Sixteen Trials on a Nanobody Against a MEKHLA Domain-Containing Protein

The target was a MEKHLA domain-containing protein from Betaproteobacteria, and the binder was a nanobody. All structures and outcomes given here are computed predictions; none was measured at the bench. Residues are numbered sequentially along each chain.

Target sequence: MQLPAAEFLLRQSALICSSYAHWTGRQLLQGEMGDIVHRLFEADFAVLSHDTRPEPVFNYANRAAMRLFGMNWDEITRLPSRHSAEPMLQEERAGFLERVAAYGYVDDYSGVRIARDGSKFMIVNATVWNLVDGDGMYYGQAALIPQWRRL
Starting nanobody: QVQLQESGGGLVMTGGSLRLSCAVSGRTDSVKTVAWFRQAPGKEREFVSGMYLKNGKTYSADSVKDRFTISRDKTKNTVYLQMNSLKPEDTAVYYCAAARVAYNLRYLSSEFMAYWGQGTQVTVSS

Backbone model:
């Protein structure tokens, strides 16, 4: 994962934003499109993404996400995504996967997440979407977490 | 608005060959991957072979990679599965499936597919 940091951040930030618009028809960042790396990183909402491995590992988190999980960049980009969450019920997981396959994203997702110190929080009204380039090639998934509650 | 229609299944002797077809119709520009899955009685549906439609790259499961070949006729919007050296353990219902995203073919699973055909039976007798 040691691509030049600026190049990776530019590509990953662009994928996150363009894929969000592609699937949802909505813009993740409002207003002018300049400097998307900085604007996404400093956004008031939390954003993460993970890679394409069979057991995905996070490869991006903005400042809000790092603060939310209590992890720095090195810690969160070494974390398998399954370790950050309580497991879904089998039926709930199946429904989630069906919606992502059919629509490319899921809205209004809620669930329990686990911070570095073991504390739990509920993410609310989250969106999860597939990351794709212009050819439809898969690069992982991203999540938008606009709200949360400490438990 | 993507329809998948399989054909070409049937009964064949061990060591024989069959060619399955999957006709893809409807909003075909939204389809990025076509794959074949199979389900034997009492077993889970499993990946057999898949193809990226844009560049023609393919991947087949280890159990079939030296015997089965996925291919495409772009002019007919049809994807094929050529099955050679068939064994009784290849007996299953074979499904054509399509995804709207070009997932990594090596890890493709049924949960990623948006569209499914109705399946075609392949029976390999000894």
């Amino acid at each position: 994962m040691q691509l030049p940091a600026a190049e990776f951040l530019l590509r990953q930030s662009a994928l996150i934003c363009s894929s969000y618009a592609h699937w949802t028809g909505r813009q993740l960042l409002q207003g002018e499109m300049g400097d998307i790396v900085h604007r996404l990183f400093e956004a008031d909402f939390a954003v993460l993404s993970h890679d394409t491995r069979p057991e995905p590992v996070f490869n991006y988190a903005n400042r809000a996400a790092m603060r939310l999980f209590g992890m720095n960049w090195d810690e969160i980009t070494r974390l398998p995504s399954r370790h950050s969450a309580e497991p879904m019920l089998q039926e709930e997981r199946a429904g989630f996967l069906e919606r992502v396959a059919a629509y490319g994203y899921v809205d209004d997702y809620s669930g329990v997440r686990i911070a570095r110190d073991g504390s739990k929080f509920m993410i609310v009204n989250a969106t999860v979407w597939n990351l794709v380039d212009g050819d439809g090639m898969y690069y992982g998934q991203a999540a938008l977490i606009p709200q949360w509650r400490r438990l | 608005q993507v329809q998948l229609q399989e054909s070409g299944g049937g009964l064949v002797m061990t060591g024989g060959s069959l060619r399955l077809s999957c006709a893809v119709s409807g909003r075909t520009d939204s389809v990025k991957t076509v794959a074949w899955f199979r389900q034997a009685p009492g077993k889970e549906r499993e990946f057999v072979s898949g193809m990226y439609l844009k560049n023609g790259k393919t991947y087949s499961a280890d159990s079939v990679k030296d015997r089965f070949t996925i291919s495409r006729d772009k002019t007919k919007n049809t994807v094929y599965l050529q099955m050679n050296s068939l064994k009784p353990e290849d007996t299953a219902v074979y499904y054509c499936a399509a995804a709207r995203v070009a997932y990594n073919l090596r890890y493709l699973s049924s949960e990623f597919m948006a569209y499914w055909g109705q399946g075609t039976q392949v029976t390999v007798s000894s």

1. Trial 1 made two CDR3 mutations in the starting design, valine 101 to alanine and phenylalanine 112 to leucine, and the double mutant was a much poorer predicted binder. In the starting design, the binder's Val101 lay against target Trp23, Val132 and Tyr138, while Phe112 touched target Ala101 only lightly. The variant could not be placed reliably on the target. Alanine's smaller side chain probably gave up nonpolar contact, but the pair was tested together, so neither mutation can be blamed alone. The starting design remained the current lead.

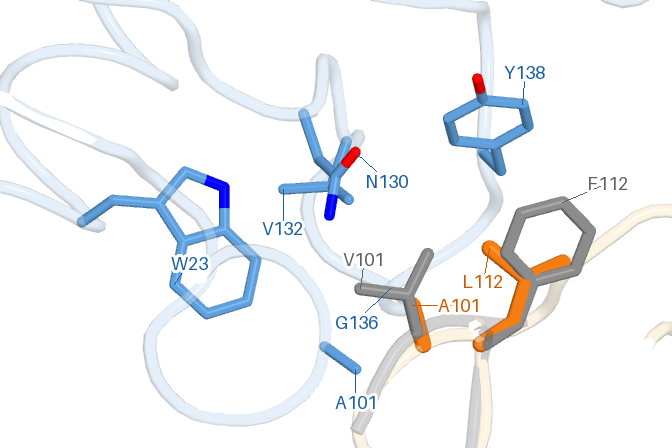
Valine 101 to alanine and phenylalanine 112 to leucine, laid onto the earlier design's pose, with old side chains in gray, new ones in orange and target residues, including Trp23, Val132 and Tyr138, in blue. Dashes in these pictures mark polar contacts in a single prediction; the description keeps to bonds found in a majority of the models.

2. Trial 2 tested the CDR3 mutation tyrosine 107 to arginine, which was predicted to be beneficial. The original Tyr107 rested on target Pro54. Arg107 kept that contact, and its side chain added a hydrogen bond to the backbone of target Thr52. Arginine's long, polar side chain plausibly suits this loop because it can serve both contacts. The arginine variant became the current lead.

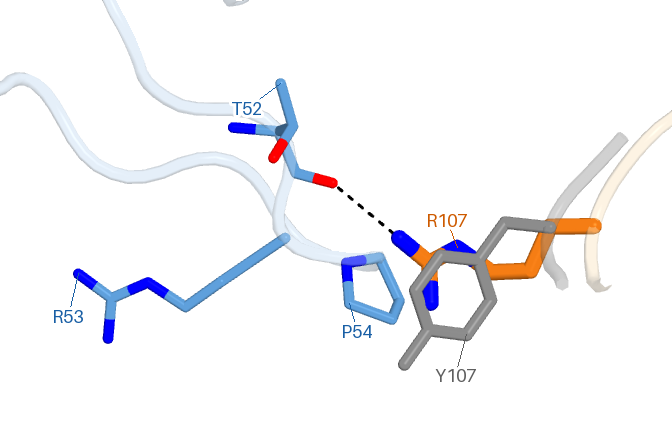
Tyrosine 107 to arginine, shown with target Thr52, Arg53 and Pro54.

3. Trial 3 paired lysine 32 to serine in CDR1 with alanine 114 to tryptophan in CDR3, and the result was a much poorer predicted binder. In the lead, Lys32 sat against target Gly136, and Ala114 made only slight contact with target Ala101 and Ala102. With both mutations in place, the model gave no dependable binding position. Tryptophan's bulk may have been hard to fit beside those small alanines, though the loss of lysine could also have contributed. The lead was unchanged.

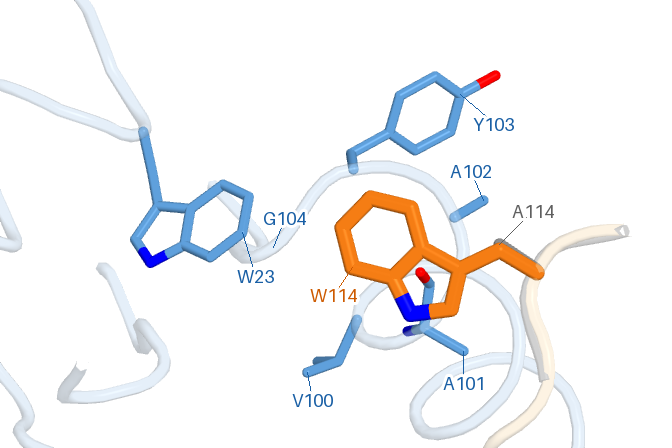
Alanine 114 to tryptophan, laid onto the earlier design's pose, near target Ala101, Ala102 and neighboring residues.

4. Trial 4 made valine 101 to alanine by itself, and it was predicted to be strongly deleterious. The binder's Val101 had been packed against target Trp23, Val132 and Tyr138, and the alanine variant had no reliable placement. The likely reason is the smaller nonpolar surface of alanine. This mutation was therefore enough to cause a large predicted loss in this lead, which makes it a plausible source of the loss in trial 1. The arginine 107 design stayed in front.

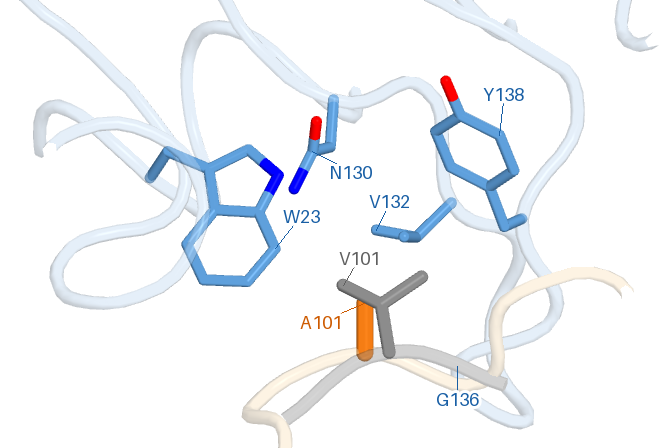
Valine 101 to alanine, with target Trp23, Asn130, Val132, Gly136 and Tyr138.

5. Trial 5 combined lysine 32 to leucine in CDR1 with valine 101 to glutamate in CDR3, giving a much poorer predicted binder. Lys32 had contacted target Gly136, and Val101 had occupied the largely nonpolar site formed by target Trp23, Val132 and Tyr138. The interface was not modelled dependably after the change. A negatively charged glutamate was probably a poor match for that site, but the leucine mutation came with it and its share is unknown. The lead did not change.

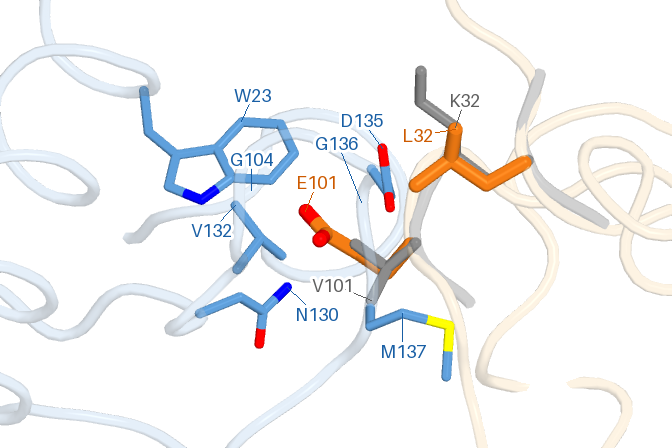
Valine 101 to glutamate and lysine 32 to leucine, laid onto the earlier design's pose, with target residues including Trp23, Val132, Asp135 and Gly136.

6. Trial 6 changed tyrosine 103 to phenylalanine in CDR3, and this single mutation was predicted to be strongly deleterious. Tyr103 had formed a hydrogen bond to target Asn130 while also packing against target Tyr138. Phenylalanine keeps the aromatic ring but lacks the hydroxyl group, so loss of the polar contact is the likeliest explanation. The variant's position on the target was too uncertain to show which contacts survived. Tyr103 was retained in the lead.

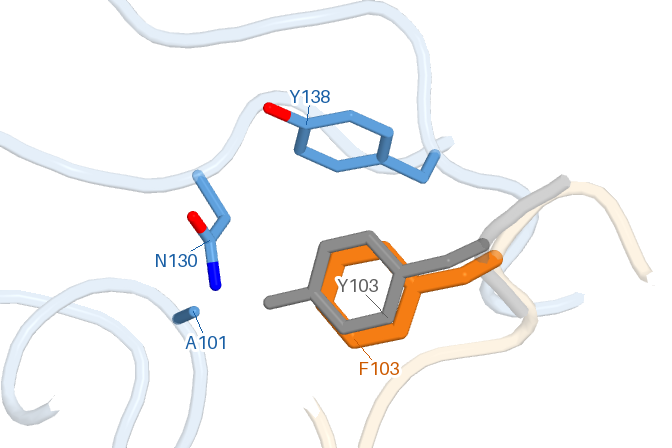
Tyrosine 103 to phenylalanine, with target Ala101, Asn130 and Tyr138.

7. Trial 7 joined lysine 32 to glutamine in CDR1 with arginine 107 to glycine in CDR3, and the pair made a much poorer predicted binder. Gln32 still lay against target Gly136, as lysine had. Gly107 had no lasting contact with the target, so the packing on Pro54 and the hydrogen bond to the Thr52 backbone were both gone. Elsewhere, the binder's Glu111 gained a salt bridge with target Arg93, but this did not rescue the design. Glycine's missing side chain probably mattered, although the two mutations were not separated. The lead was kept.

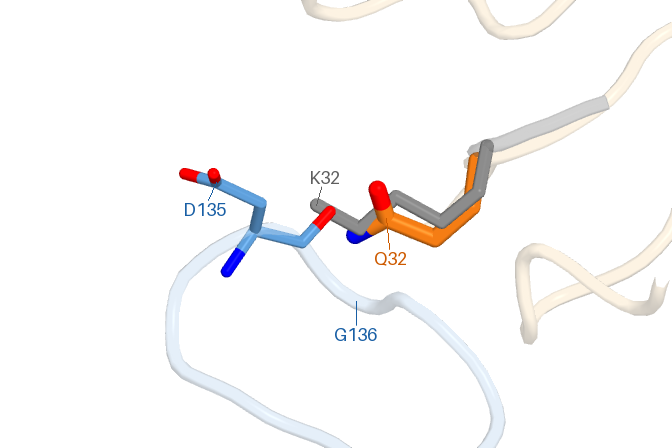
Lysine 32 to glutamine, shown beside target Asp135 and Gly136.

8. Trial 8 introduced serine 30 to isoleucine in CDR1 and tyrosine 52 to histidine in CDR2, and together they made a better predicted binder. Residue 30 had no steady contact with the target before or after the change. Residue 52 packed against target Met137 as either tyrosine or histidine. The contacts therefore do not explain the gain, and it cannot be assigned to one mutation. Both were carried forward in the new lead.

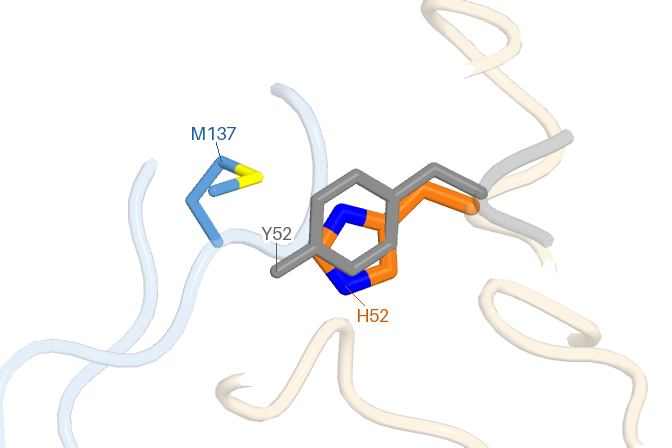
Tyrosine 52 to histidine, shown with target Met137.

9. Trial 9 changed glutamate 111 to glycine in CDR3, which gave a poorer predicted binder. Glu111 had packed against target Leu97. Gly111 made only slight contact with target Leu97 and Ala101. Glycine has no side chain to cover the leucine, which probably accounts for at least part of the loss. The variant was set aside, and Glu111 stayed in the lead.

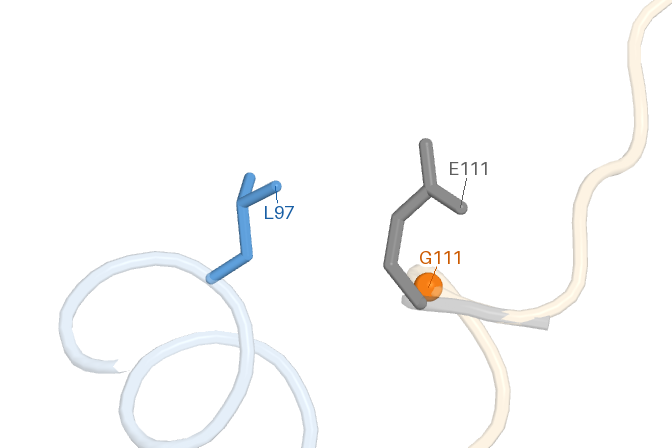
Glutamate 111 to glycine, with target Leu97.

10. Trial 10 made valine 101 to alanine again, this time alongside methionine 113 to phenylalanine, also in CDR3, and the combination was predicted to be beneficial. In this lead, Val101 packed against target Trp23, Asn130, Val132 and Tyr138; Ala101 kept only light contact with target Val132, Gly136 and Tyr138. Residue 113 touched target Ala101 slightly both before and after. The binder's unchanged Ala114, however, now packed on target Ala101 and Ala102. That new contact may have offset the smaller residue at 101, but the pair does not reveal which mutation brought the benefit. Both entered the new lead.

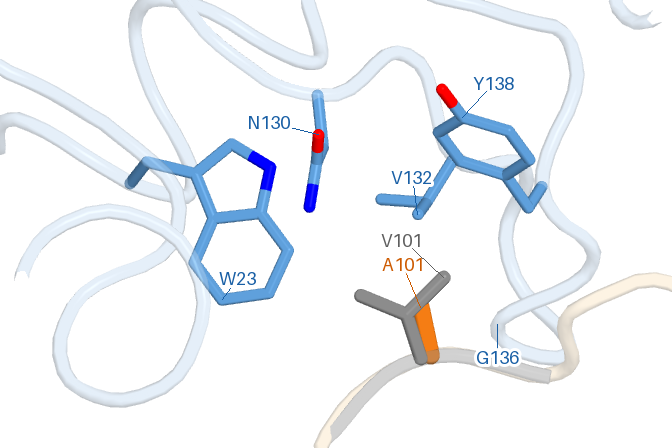
Valine 101 to alanine, with target Trp23, Asn130, Val132, Gly136 and Tyr138.

11. Trial 11 placed two neighboring mutations in CDR3, alanine 102 to proline and tyrosine 103 to phenylalanine, and produced a much poorer predicted binder. The binder's Ala102 had made backbone hydrogen bonds with the backbones of target Gly136 and Tyr138 and had packed on Met137. Its Tyr103 had bonded to target Asn130 and packed on Tyr138. No trustworthy placement remained. Proline is poorly suited to backbone hydrogen bonding, but phenylalanine 103 had already been strongly unfavorable alone, so proline's own effect remains open. The lead held.

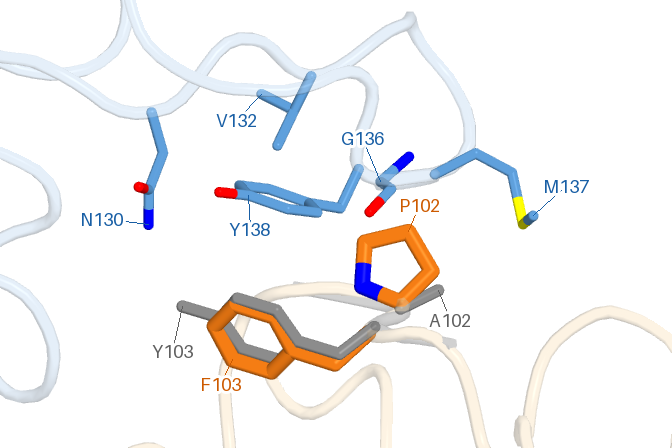
Alanine 102 to proline and tyrosine 103 to phenylalanine, laid onto the earlier design's pose, near target Asn130, Gly136, Met137 and Tyr138.

12. Trial 12 changed arginine 100 to lysine and arginine 107 to methionine, both in CDR3, and the double mutant was a poorer predicted binder. Lys100 preserved the packing on target Trp23 and the side-chain hydrogen bond to the backbone of target Ala102. Met107 packed on target Arg53 and Pro54 but no longer bonded to the Thr52 backbone. Losing arginine's polar group at 107 is a reasonable explanation, although a contribution from position 100 cannot be excluded. Both arginines stayed in the lead.

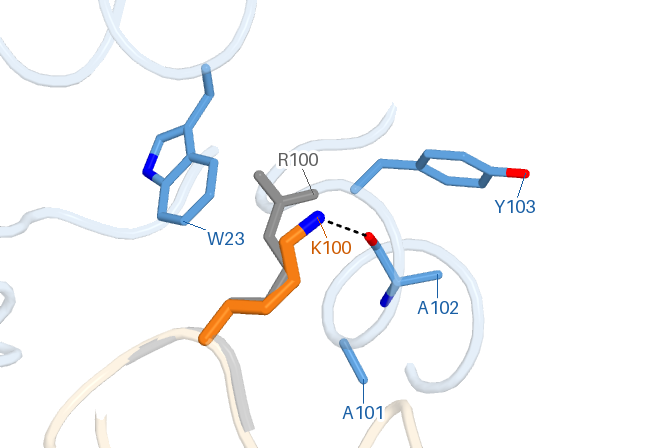
Arginine 100 to lysine, with target Trp23, Ala101, Ala102 and Tyr103.

13. Trial 13 tested phenylalanine 112 to isoleucine in CDR3, and the mutation was predicted to be roughly neutral. Phenylalanine and isoleucine each made only slight contact with target Ala101. Both are sizeable nonpolar side chains, which may be why the exchange was tolerated. With no clear gain, phenylalanine remained in the lead.

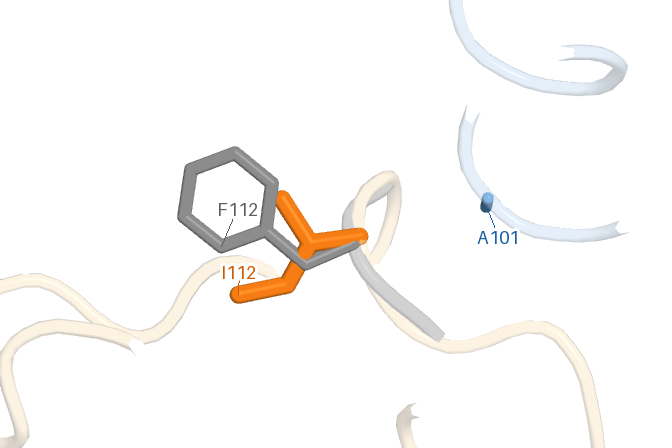
Phenylalanine 112 to isoleucine, with target Ala101.

14. Trial 14 changed the same residue, phenylalanine 112 to leucine, and gave a better predicted binder. Leu112 touched target Ala101 as lightly as phenylalanine had. Leucine is also nonpolar, but the listed contacts do not show why it outperformed phenylalanine when isoleucine did not. Here the mutation stood alone, so the predicted gain belongs to it in this background. Leu112 joined the current lead.

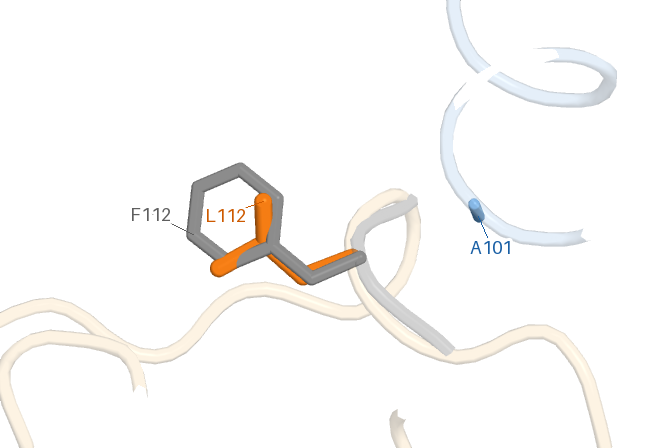
Phenylalanine 112 to leucine, with target Ala101.

15. Trial 15 changed leucine 112 to alanine, and this was predicted to be strongly deleterious. The contact with target Ala101 was slight before and after, so it cannot account for so large a drop. Alanine is much smaller than leucine, and position 112 may need nonpolar bulk for reasons the target contacts do not capture. Leu112 was kept.

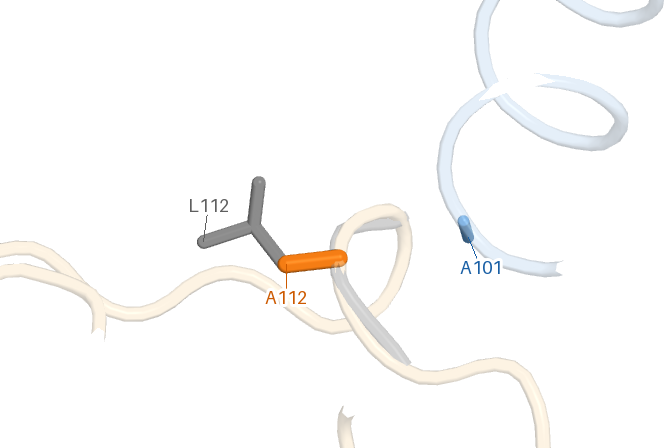
Leucine 112 to alanine, with target Ala101.

16. Trial 16 replaced asparagine 55 with isoleucine in CDR2, and the variant was a much poorer predicted binder. Asn55 had made only a slight contact with target Met137, and the isoleucine version had no dependable position on the target. Exchanging a polar side chain for a nonpolar one may have been unfavorable here, but such a small contact does not explain the size of the loss. The lead from trial 14 stood.

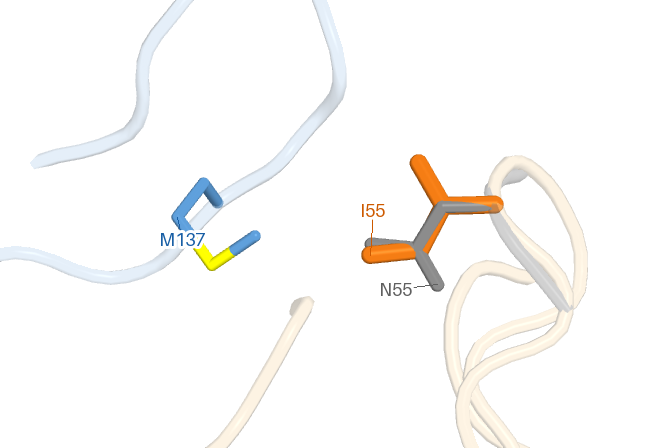
Asparagine 55 to isoleucine, laid onto the earlier design's pose, with target Met137.

The best design overall was therefore the one from trial 14, a far better predicted binder than the starting design. It carried isoleucine 30, histidine 52, alanine 101, arginine 107, leucine 112 and phenylalanine 113.

Final nanobody: QVQLQESGGGLVMTGGSLRLSCAVSGRTDIVKTVAWFRQAPGKEREFVSGMHLKNGKTYSADSVKDRFTISRDKTKNTVYLQMNSLKPEDTAVYYCAAARAAYNLRRLSSELFAYWGQGTQVTVSS

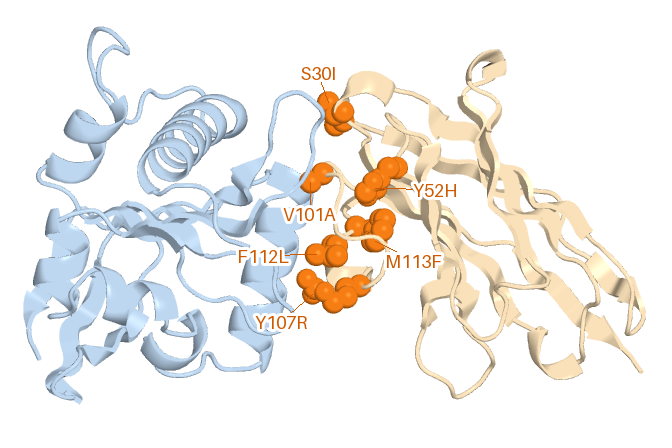
The whole final complex, with the target in pale blue, the binder in pale orange and the side chains that differ from the start as orange spheres.

For this target, the predictions favor a CDR3-centered interface with support from CDR1 and CDR2. Position 103 has the clearest requirement: a tyrosine that can both bond to target Asn130 and pack on Tyr138. Phenylalanine there is best avoided. Position 107 favors arginine, which reaches the Thr52 backbone and Pro54; glycine and methionine did worse, though each was tested with another mutation. At position 112, leucine is preferred, phenylalanine and isoleucine are tolerated, and alanine should be avoided. Glu111 is favored over glycine for covering target Leu97.

Position 101 depends on its surroundings. Alanine was strongly unfavorable alone, yet acceptable in a later lead together with phenylalanine 113. Glutamate appeared only in a failed pair, so caution is warranted there. Arg100 and the backbone of Ala102 also hold modelled contacts worth preserving, although their replacements were never isolated.

In CDR2, the predictions favor keeping polar Asn55 and a ring-bearing side chain at 52 to pack on target Met137. Lys54 pairs its positive charge with target Asp135, but it was never varied. In CDR1, Lys32 lies against target Gly136; its replacements appeared only in losing pairs, so keeping it is the cautious choice rather than a demonstrated need.